Mutating a minibinder against a BLUF domain-containing protein

The target was a BLUF domain-containing protein from Oceanospirillum, or possibly one domain of it. The binding site spanned several strands and a neighbouring helical surface, with both hydrophobic and polar side chains.

Target sequence: MMYLHQIIYVCTQSRPLDDDDLVELLADAMGRNAERQITGMLLYYQGAFLQVLEGEVHELHHLMHAIENDNRVRDIVKLSEKAVTHRDFPDWSMGFQVIRDGDDESSAFFRIFDQQGLLRLQDKASLAHHLLSRFIENARSDEAQ

Starting binder, 63 residues: SKLEEILKEKLMKNIGIESEESARAIARVIVLAYKAIAQEEGRELTEEDVKRIFEQIERYRNQ

A model of the two together, with the target as the first chain:
């Protein structure tokens, strides 16, 4: 990728989304991302989404347009867009599942993203890593109480 | 929180988010994310930081 970009944005659900809705939304996004060599991470917490996207700049802008027209989300707010030299989530254009299990459902949102590399997140200076790591940690804490 | 309320108000007034519920949810996530960054830097997130965050949001919206 000669010109790699990273976009970070937040938005809200247009209506209450249950786990099946979230799985469908994730599946649609991951399929589109894989076709366009886009990587990233999607977090959902209390009706809001935070997403980091990485890829070629034109592909990212086309994807943002598709997201803006997705009726499951609204009120999109871009937090960052910049050129980067490497992907923070190189293995994350892959499938996710919403899992509800007994003992460890304290972080259901966390499990949606765990399959491919949350353990590979490093406490690097990158805004994306800090946002995702801390957001996940805070969401797990809120659910655990 | 006070920071969440400040950001929520700015999102509604200047960005035009019509739903208070939506603006609050967005403000909550933004403040939590930047609080985490500030904590890694050994500092607290301030009202001036929220003002700067909002100015950045406005810049990206105009692109």
């Amino acid at each position: 990728m000669m010109y790699l970009h990273q976009i970070i944005y937040v938005c809200t659900q247009s209506r209450p989304l249950d786990d099946d809705d979230l799985v469908e939304l994730l599946a649609d996004a991951m399929g589109r991302n894989a076709e366009r060599q886009i990587t990233g991470m999607l977090l959902y917490y209390q009706g809001a989404f935070l997403q980091v996207l990485e890829g070629e700049v034109h592909e990212l802008h086309h994807l943002m347009h598709a997201i803006e027209n997705d009726n499951r989300v609204r009120d999109i707010v871009k937090l960052s867009e910049k050129a980067v030299t490497h992907r923070d989530f190189p293995d994350w254009s892959m499938g996710f599942q919403v899992i509800r299990d007994g003992d460890d459902e304290s972080s259901a949102f966390f499990r949606i993203f765990d399959q491919q590399g949350l353990l590979r997140l490093q406490d690097k200076a990158s805004l994306a890593h800090h946002l995702l790591s801390r957001f996940i940690e805070n969401a797990r804490s809120d659910e655990a109480q | 929180s006070k920071l969440e309320e400040i950001l929520k108000e700015k999102l509604m007034k200047n960005i035009g988010i019509e739903s208070e519920e939506s603006a609050r949810a967005i403000a909550r996530v933004i403040v939590l994310a930047y609080k985490a960054i500030a904590q890694e830097e050994g500092r607290e997130l301030t009202e001036e930081d929220v003002k700067r965050i909002f100015e950045q949001i406005e810049r990206y919206r105009n692109q």

At the start, the binder's second helix made most of the contacts, while its third lay against target residues V77 to E81. Below, residues belong to the binder unless assigned to the target. Each trial mutated the incumbent, meaning the best design so far. All structures and outcomes were computed, and none was confirmed by experiment.

Trial 1. The I37→A variant was predicted to leave the binder about as able to bind the target. In the second helix, I37 had rested against target L131, whereas alanine found no steady partner. Q39 gained a hydrogen bond to target R134, which may have offset the loss. The starting design remained the incumbent.

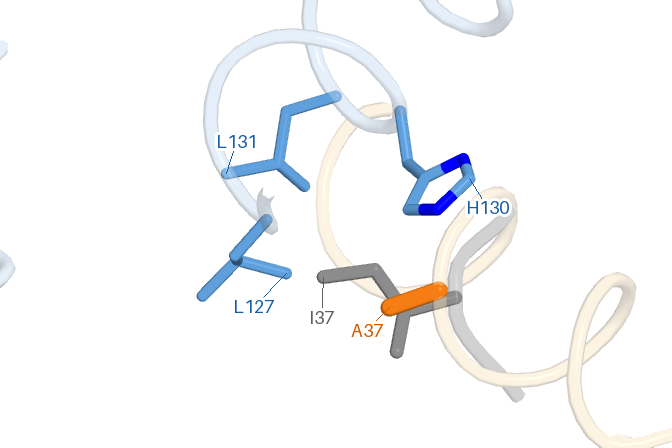
I37→A beside target L127, H130 and L131, with the old side chain gray, the new one orange and target residues blue. The close-ups each come from a single predicted structure, whose polar contacts are dashed; the discussion ignores those that don't recur across predictions.

Trial 2. Swapping in A25→I gave a stronger predicted binder. Alanine, in the second helix, had only grazed target T12, Q46 and A48, while isoleucine packed against target Y45, Q46 and A48, plausibly because its larger hydrophobic side chain bridged a gap. Elsewhere, some packing was lost, but R28 gained a salt bridge to target D142 and Q39 a hydrogen bond to target N138. The mutation was carried forward.

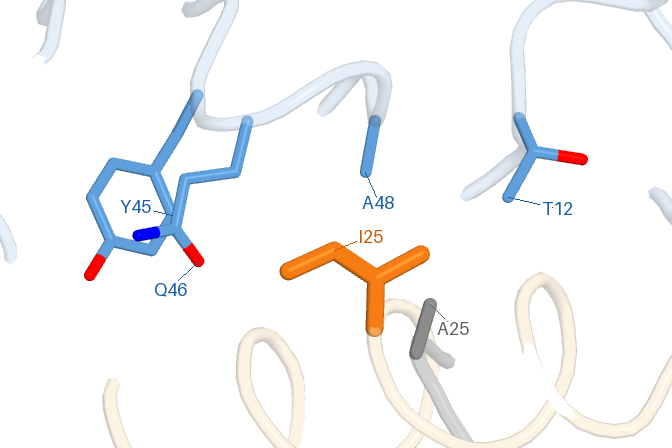
A25→I with target T12, Y45, Q46 and A48.

Trial 3. When I57→L was made, the binder was expected to bind worse. Both isomers reached from the third helix to target V77 and L79, so the local contacts did not explain the decline. The different branching may have nudged the helices, since R28 lost its salt bridge to target D142 and I37 left target L131. I57 was kept.

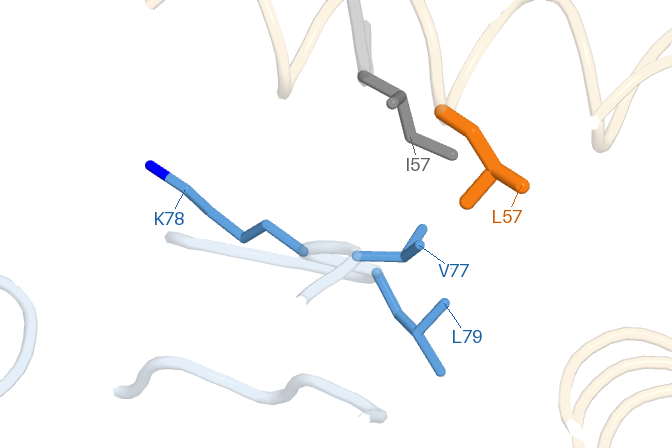
I57→L beside target V77, K78 and L79.

Trial 4. I17→L, I30→R, I57→F and Y60→A: predicted binding deteriorated against the incumbent. The binder shifted, and loop residue 17 lost target D75. Positions 57 and 60 left the target's V77 to E81 stretch for its D75, while R30 traded target L79 for target V10 and a backbone hydrogen bond to that same aspartate. Removing an aromatic ring or placing a charge near hydrophobic residues could each have hurt, but neither was isolated. All were discarded.

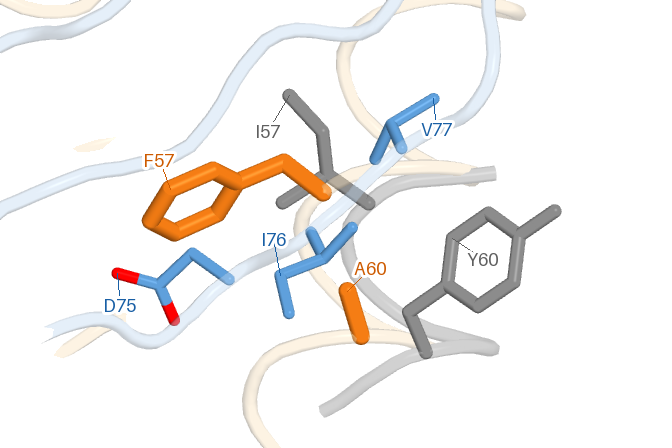
Y60→A and I57→F near target D75, I76 and V77, with the old binder laid onto the new pose.

Trial 5. The variant combining I30→V, A33→F, A36→G and Y60→F was computed to be better able to bind. In the second helix, A33 had touched only target L131, whereas phenylalanine also reached target I8, M41 and L50, apparently filling a hydrophobic hollow between strands and helix. V30 kept target L79 and added target V10, while G36 drew back from target L131 and R134. F60 preserved the packing along target K78 to E81 but, lacking a hydroxyl, lost the hydrogen bond to the latter's backbone. Elsewhere, K35 gained a salt bridge to target D142 and R28 a hydrogen bond to the backbone of target A139. No single mutation could be credited, and all four entered the new incumbent.

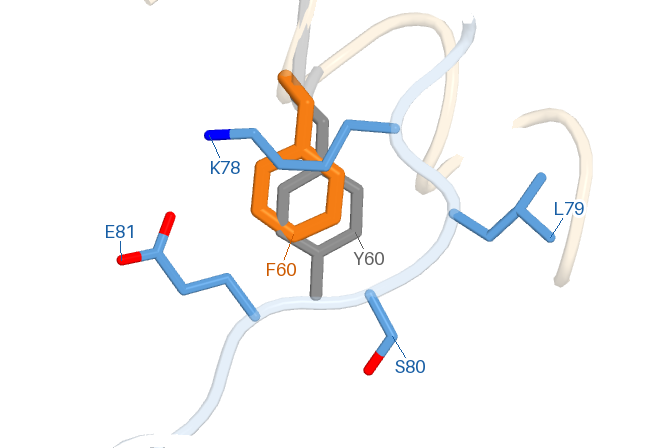
Y60→F alongside target K78, L79, S80 and E81.

Trial 6. Introducing R24→M left a weaker predicted binder. This second-helix arginine had merely brushed target Q46, and methionine made no lasting contact. R28 exchanged its hydrogen bond to the backbone of target A139 for one to target Q46, but such small changes offered no clear explanation. R24 stayed.

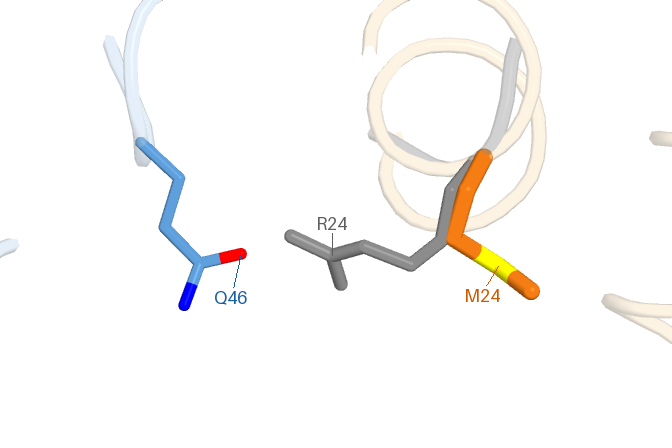
R24→M near target Q46.

Trial 7. With I25→T, I26→L, R28→L and Q39→S made together, the binder was modelled as binding worse. L26 added target C11 to its packing, but T25 scarcely reached target Q46 and A48, and S39 lost target R134 and N138. L28 still leaned on target Y45 but could not reproduce arginine's hydrogen bonds or its salt bridge to target D142. Losing these polar links along the second helix probably contributed. The incumbent stood.

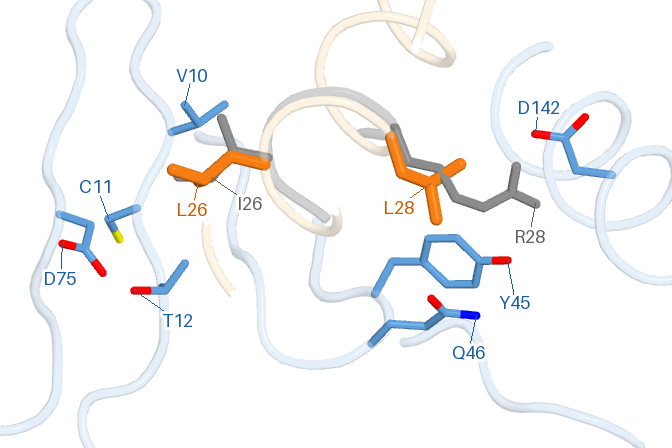
I26→L and R28→L with target V10, C11, T12, Y45 and D142.

Trial 8. I25→K: computed binding fell below the incumbent's. Isoleucine had packed against target Q46 and A48, while lysine met target G47 instead. R28 also lost its hydrogen bonds to target Y45 and A139 and its salt bridge to target D142. A long, charged chain seemed to fit less well here than a compact hydrophobic one, and I25 was retained.

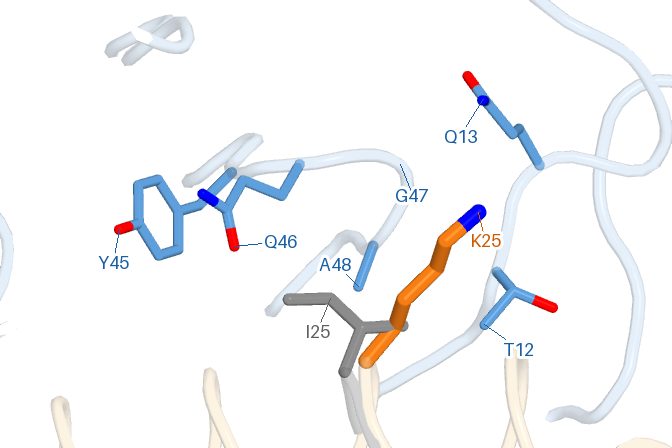
I25→K beside target Y45, Q46, G47 and A48.

Trial 9. The variant carrying I26→F, V29→R, E40→R and Q63→T was predicted to be far less able to bind. It could not be placed reliably on the target, so only the old contacts offered clues. V29 had nestled among target Y45, L50 and F135, an unfavourable setting for a charge, and E40 had paired with target R134, which arginine would tend to repel. I26 had rested on target V10 and T12, while terminal Q63 hardly reached the target. The causes could not be separated, and the set was dropped.

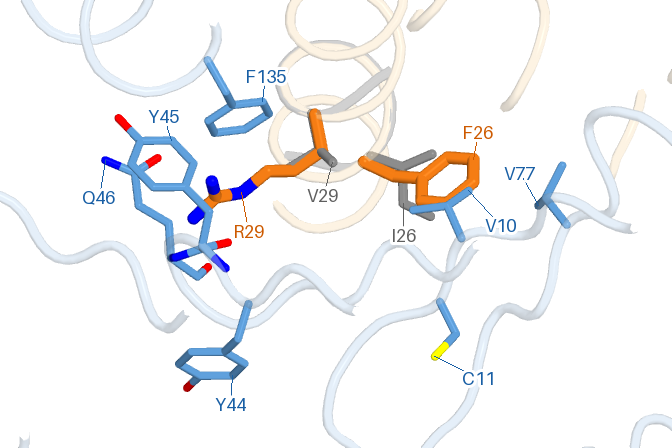
V29→R and I26→F near target V10, C11, Y45 and F135, with the variant laid onto the earlier design's pose.

Trial 10. Swapping in E40→K weakened predicted binding. Glutamate had lain against target H130 and formed a salt bridge with target R134. With lysine, the binder shifted, K40 met target F113, and R28 lost its salt bridge to target D142. Repulsion from target R134 was a plausible cause. E40 was kept.

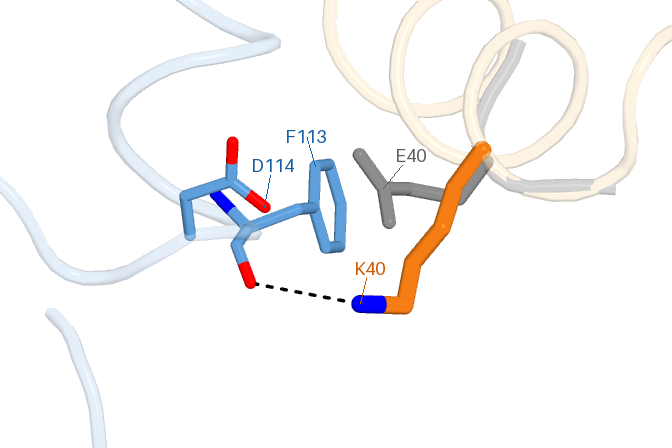
E40→K near target F113 and D114, with the old binder laid onto the new pose.

Trial 11. When I57→V was made, the binder was expected to bind about equally well. Valine preserved the packing against target V77 and L79. Like isoleucine and unlike leucine, it branches at the beta carbon, so shape may have mattered more than size, although leucine was tried in an earlier incumbent. The mutation was not adopted.

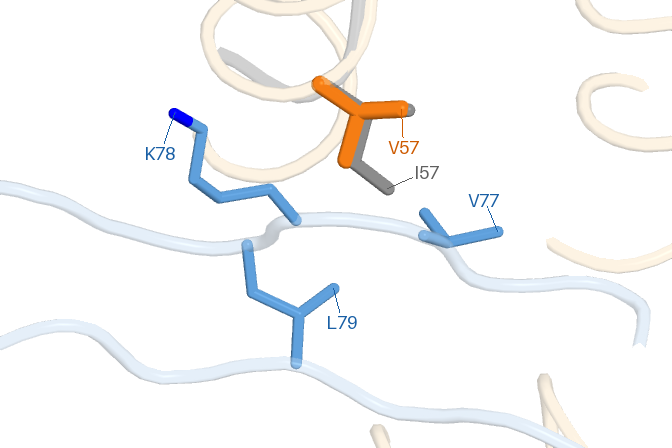
I57→V beside target V77, K78 and L79.

Trial 12. S22→A: modelled binding held roughly steady against the incumbent. This second-helix serine had hydrogen-bonded to target D75, whereas alanine only skimmed target T12 and D75. The bond apparently added little, perhaps because water could replace it. S22 remained.

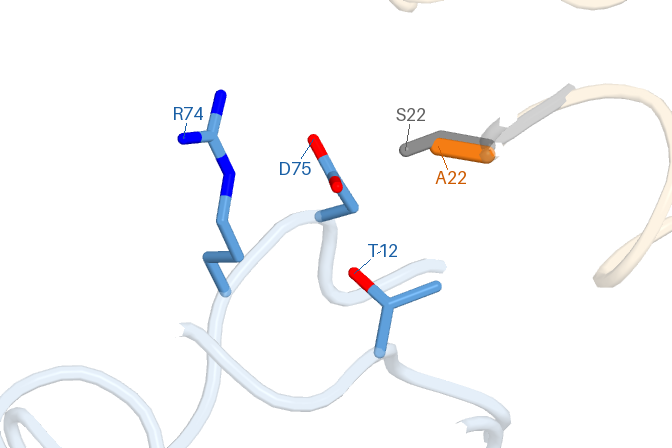
S22→A with target T12, R74 and D75.

Trial 13. The variant with S22→N, K35→R, I37→F and Q56→L was computed to be less able to bind. N22 hydrogen-bonded to both target T12 and D75, but R35 lost the salt bridge to target D142. F37 reached only target L131, as isoleucine had, and L56 gave up a faint contact with target L79. F33 also slipped off target M41. The losses seemingly outweighed the added bond, and nothing was carried forward.

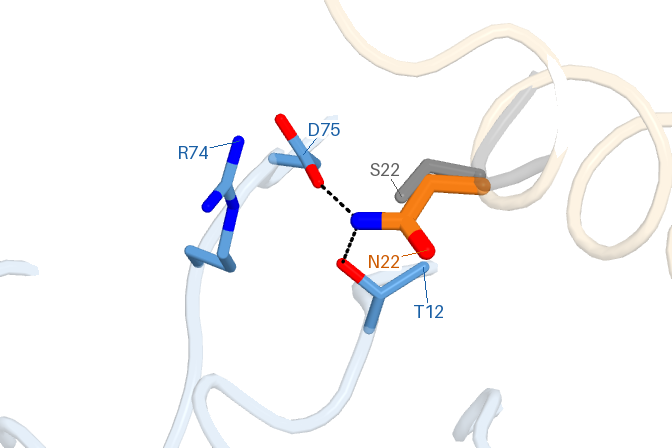
S22→N with target T12, R74 and D75.

Trial 14. Introducing V29→D, L32→F, Q39→R and E40→L gave a far weaker predicted binder, with no dependable position on the target. Aspartate put a charge where V29 had met hydrophobic side chains, and leucine could not form E40's salt bridge to target R134. Bulkier residues also replaced L32, formerly against target F135, N138 and A139, and Q39, formerly bonded to target N138. Any of these might have contributed, and all were rejected.

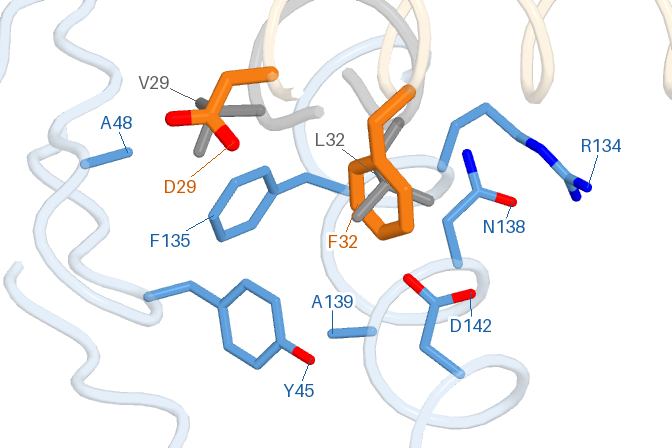
L32→F and V29→D with target Y45, A48, F135, N138 and A139.

Trial 15. With R28→P in place, the binder was expected to bind worse. Proline still touched target Y45 but lost the hydrogen bonds to target Y45 and A139 and the salt bridge to target D142. Having no backbone amide hydrogen, it may also have disturbed the second helix. R28 stayed.

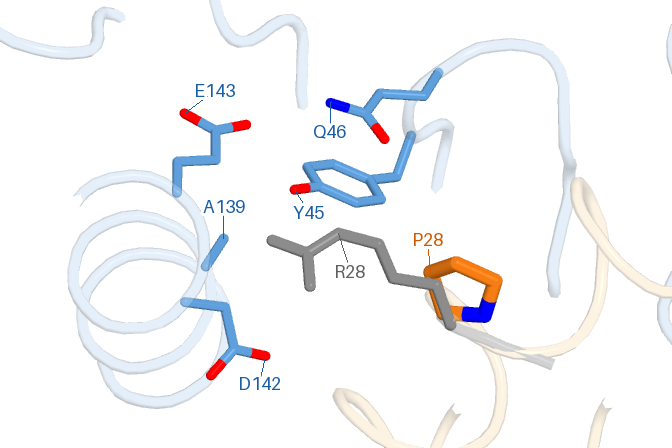
R28→P near target Y45, Q46, A139, D142 and E143.

Trial 16. I25→V: predicted binding stayed about level with the incumbent's. Valine maintained the packing against target Q46 and A48, and L32 picked up target Y45. A smaller branched hydrophobic residue therefore seemed sufficient. The incumbent was unchanged.

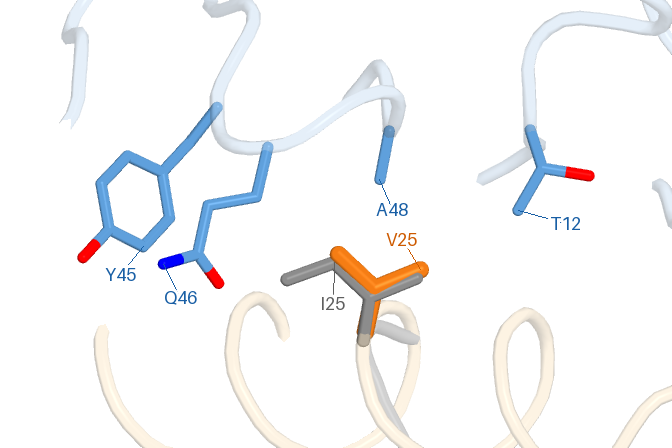
I25→V with target T12, Y45, Q46 and A48.

The best design overall came from trial 5 and carried A25→I, I30→V, A33→F, A36→G and Y60→F. Its predicted binding was far better than the starting design's, and its interface was modelled with confidence.

Final sequence: SKLEEILKEKLMKNIGIESEESARIIARVVVLFYKGIAQEEGRELTEEDVKRIFEQIERFRNQ

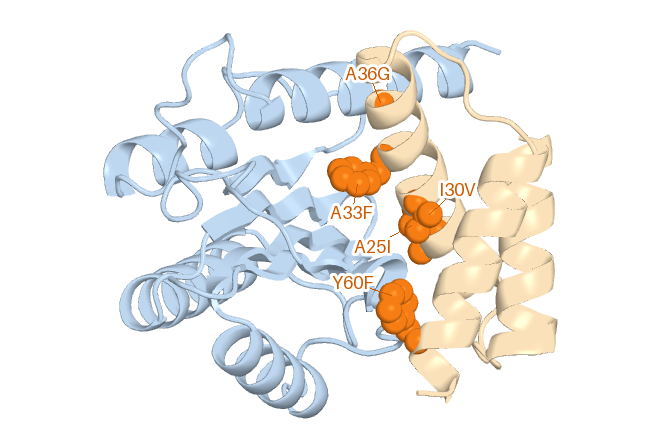
The final complex, with the target pale blue, the binder pale orange and side chains that differ from the start as orange spheres.

The predictions favoured a second helix with a hydrophobic face bordered by complementary charges. That face had isoleucine or valine at 25, aliphatic residues at 26, 29, 30 and 32, and phenylalanine at 33 reaching target I8, M41, L50 and L131, although F33 was introduced only alongside other mutations. Around it, R28 and K35 paired with target D142, and E40 with target R134. On the third helix, isoleucine or valine suited position 57, and an aromatic ring at 60 lay along the target's strand. Positions 22 and 37 tolerated alanine. The predictions disfavoured methionine at 24, lysine at 25 or 40, proline at 28 and leucine at 57. Both of the steepest declines combined a charge at 29 with the loss of E40, among other changes, making that combination one to avoid.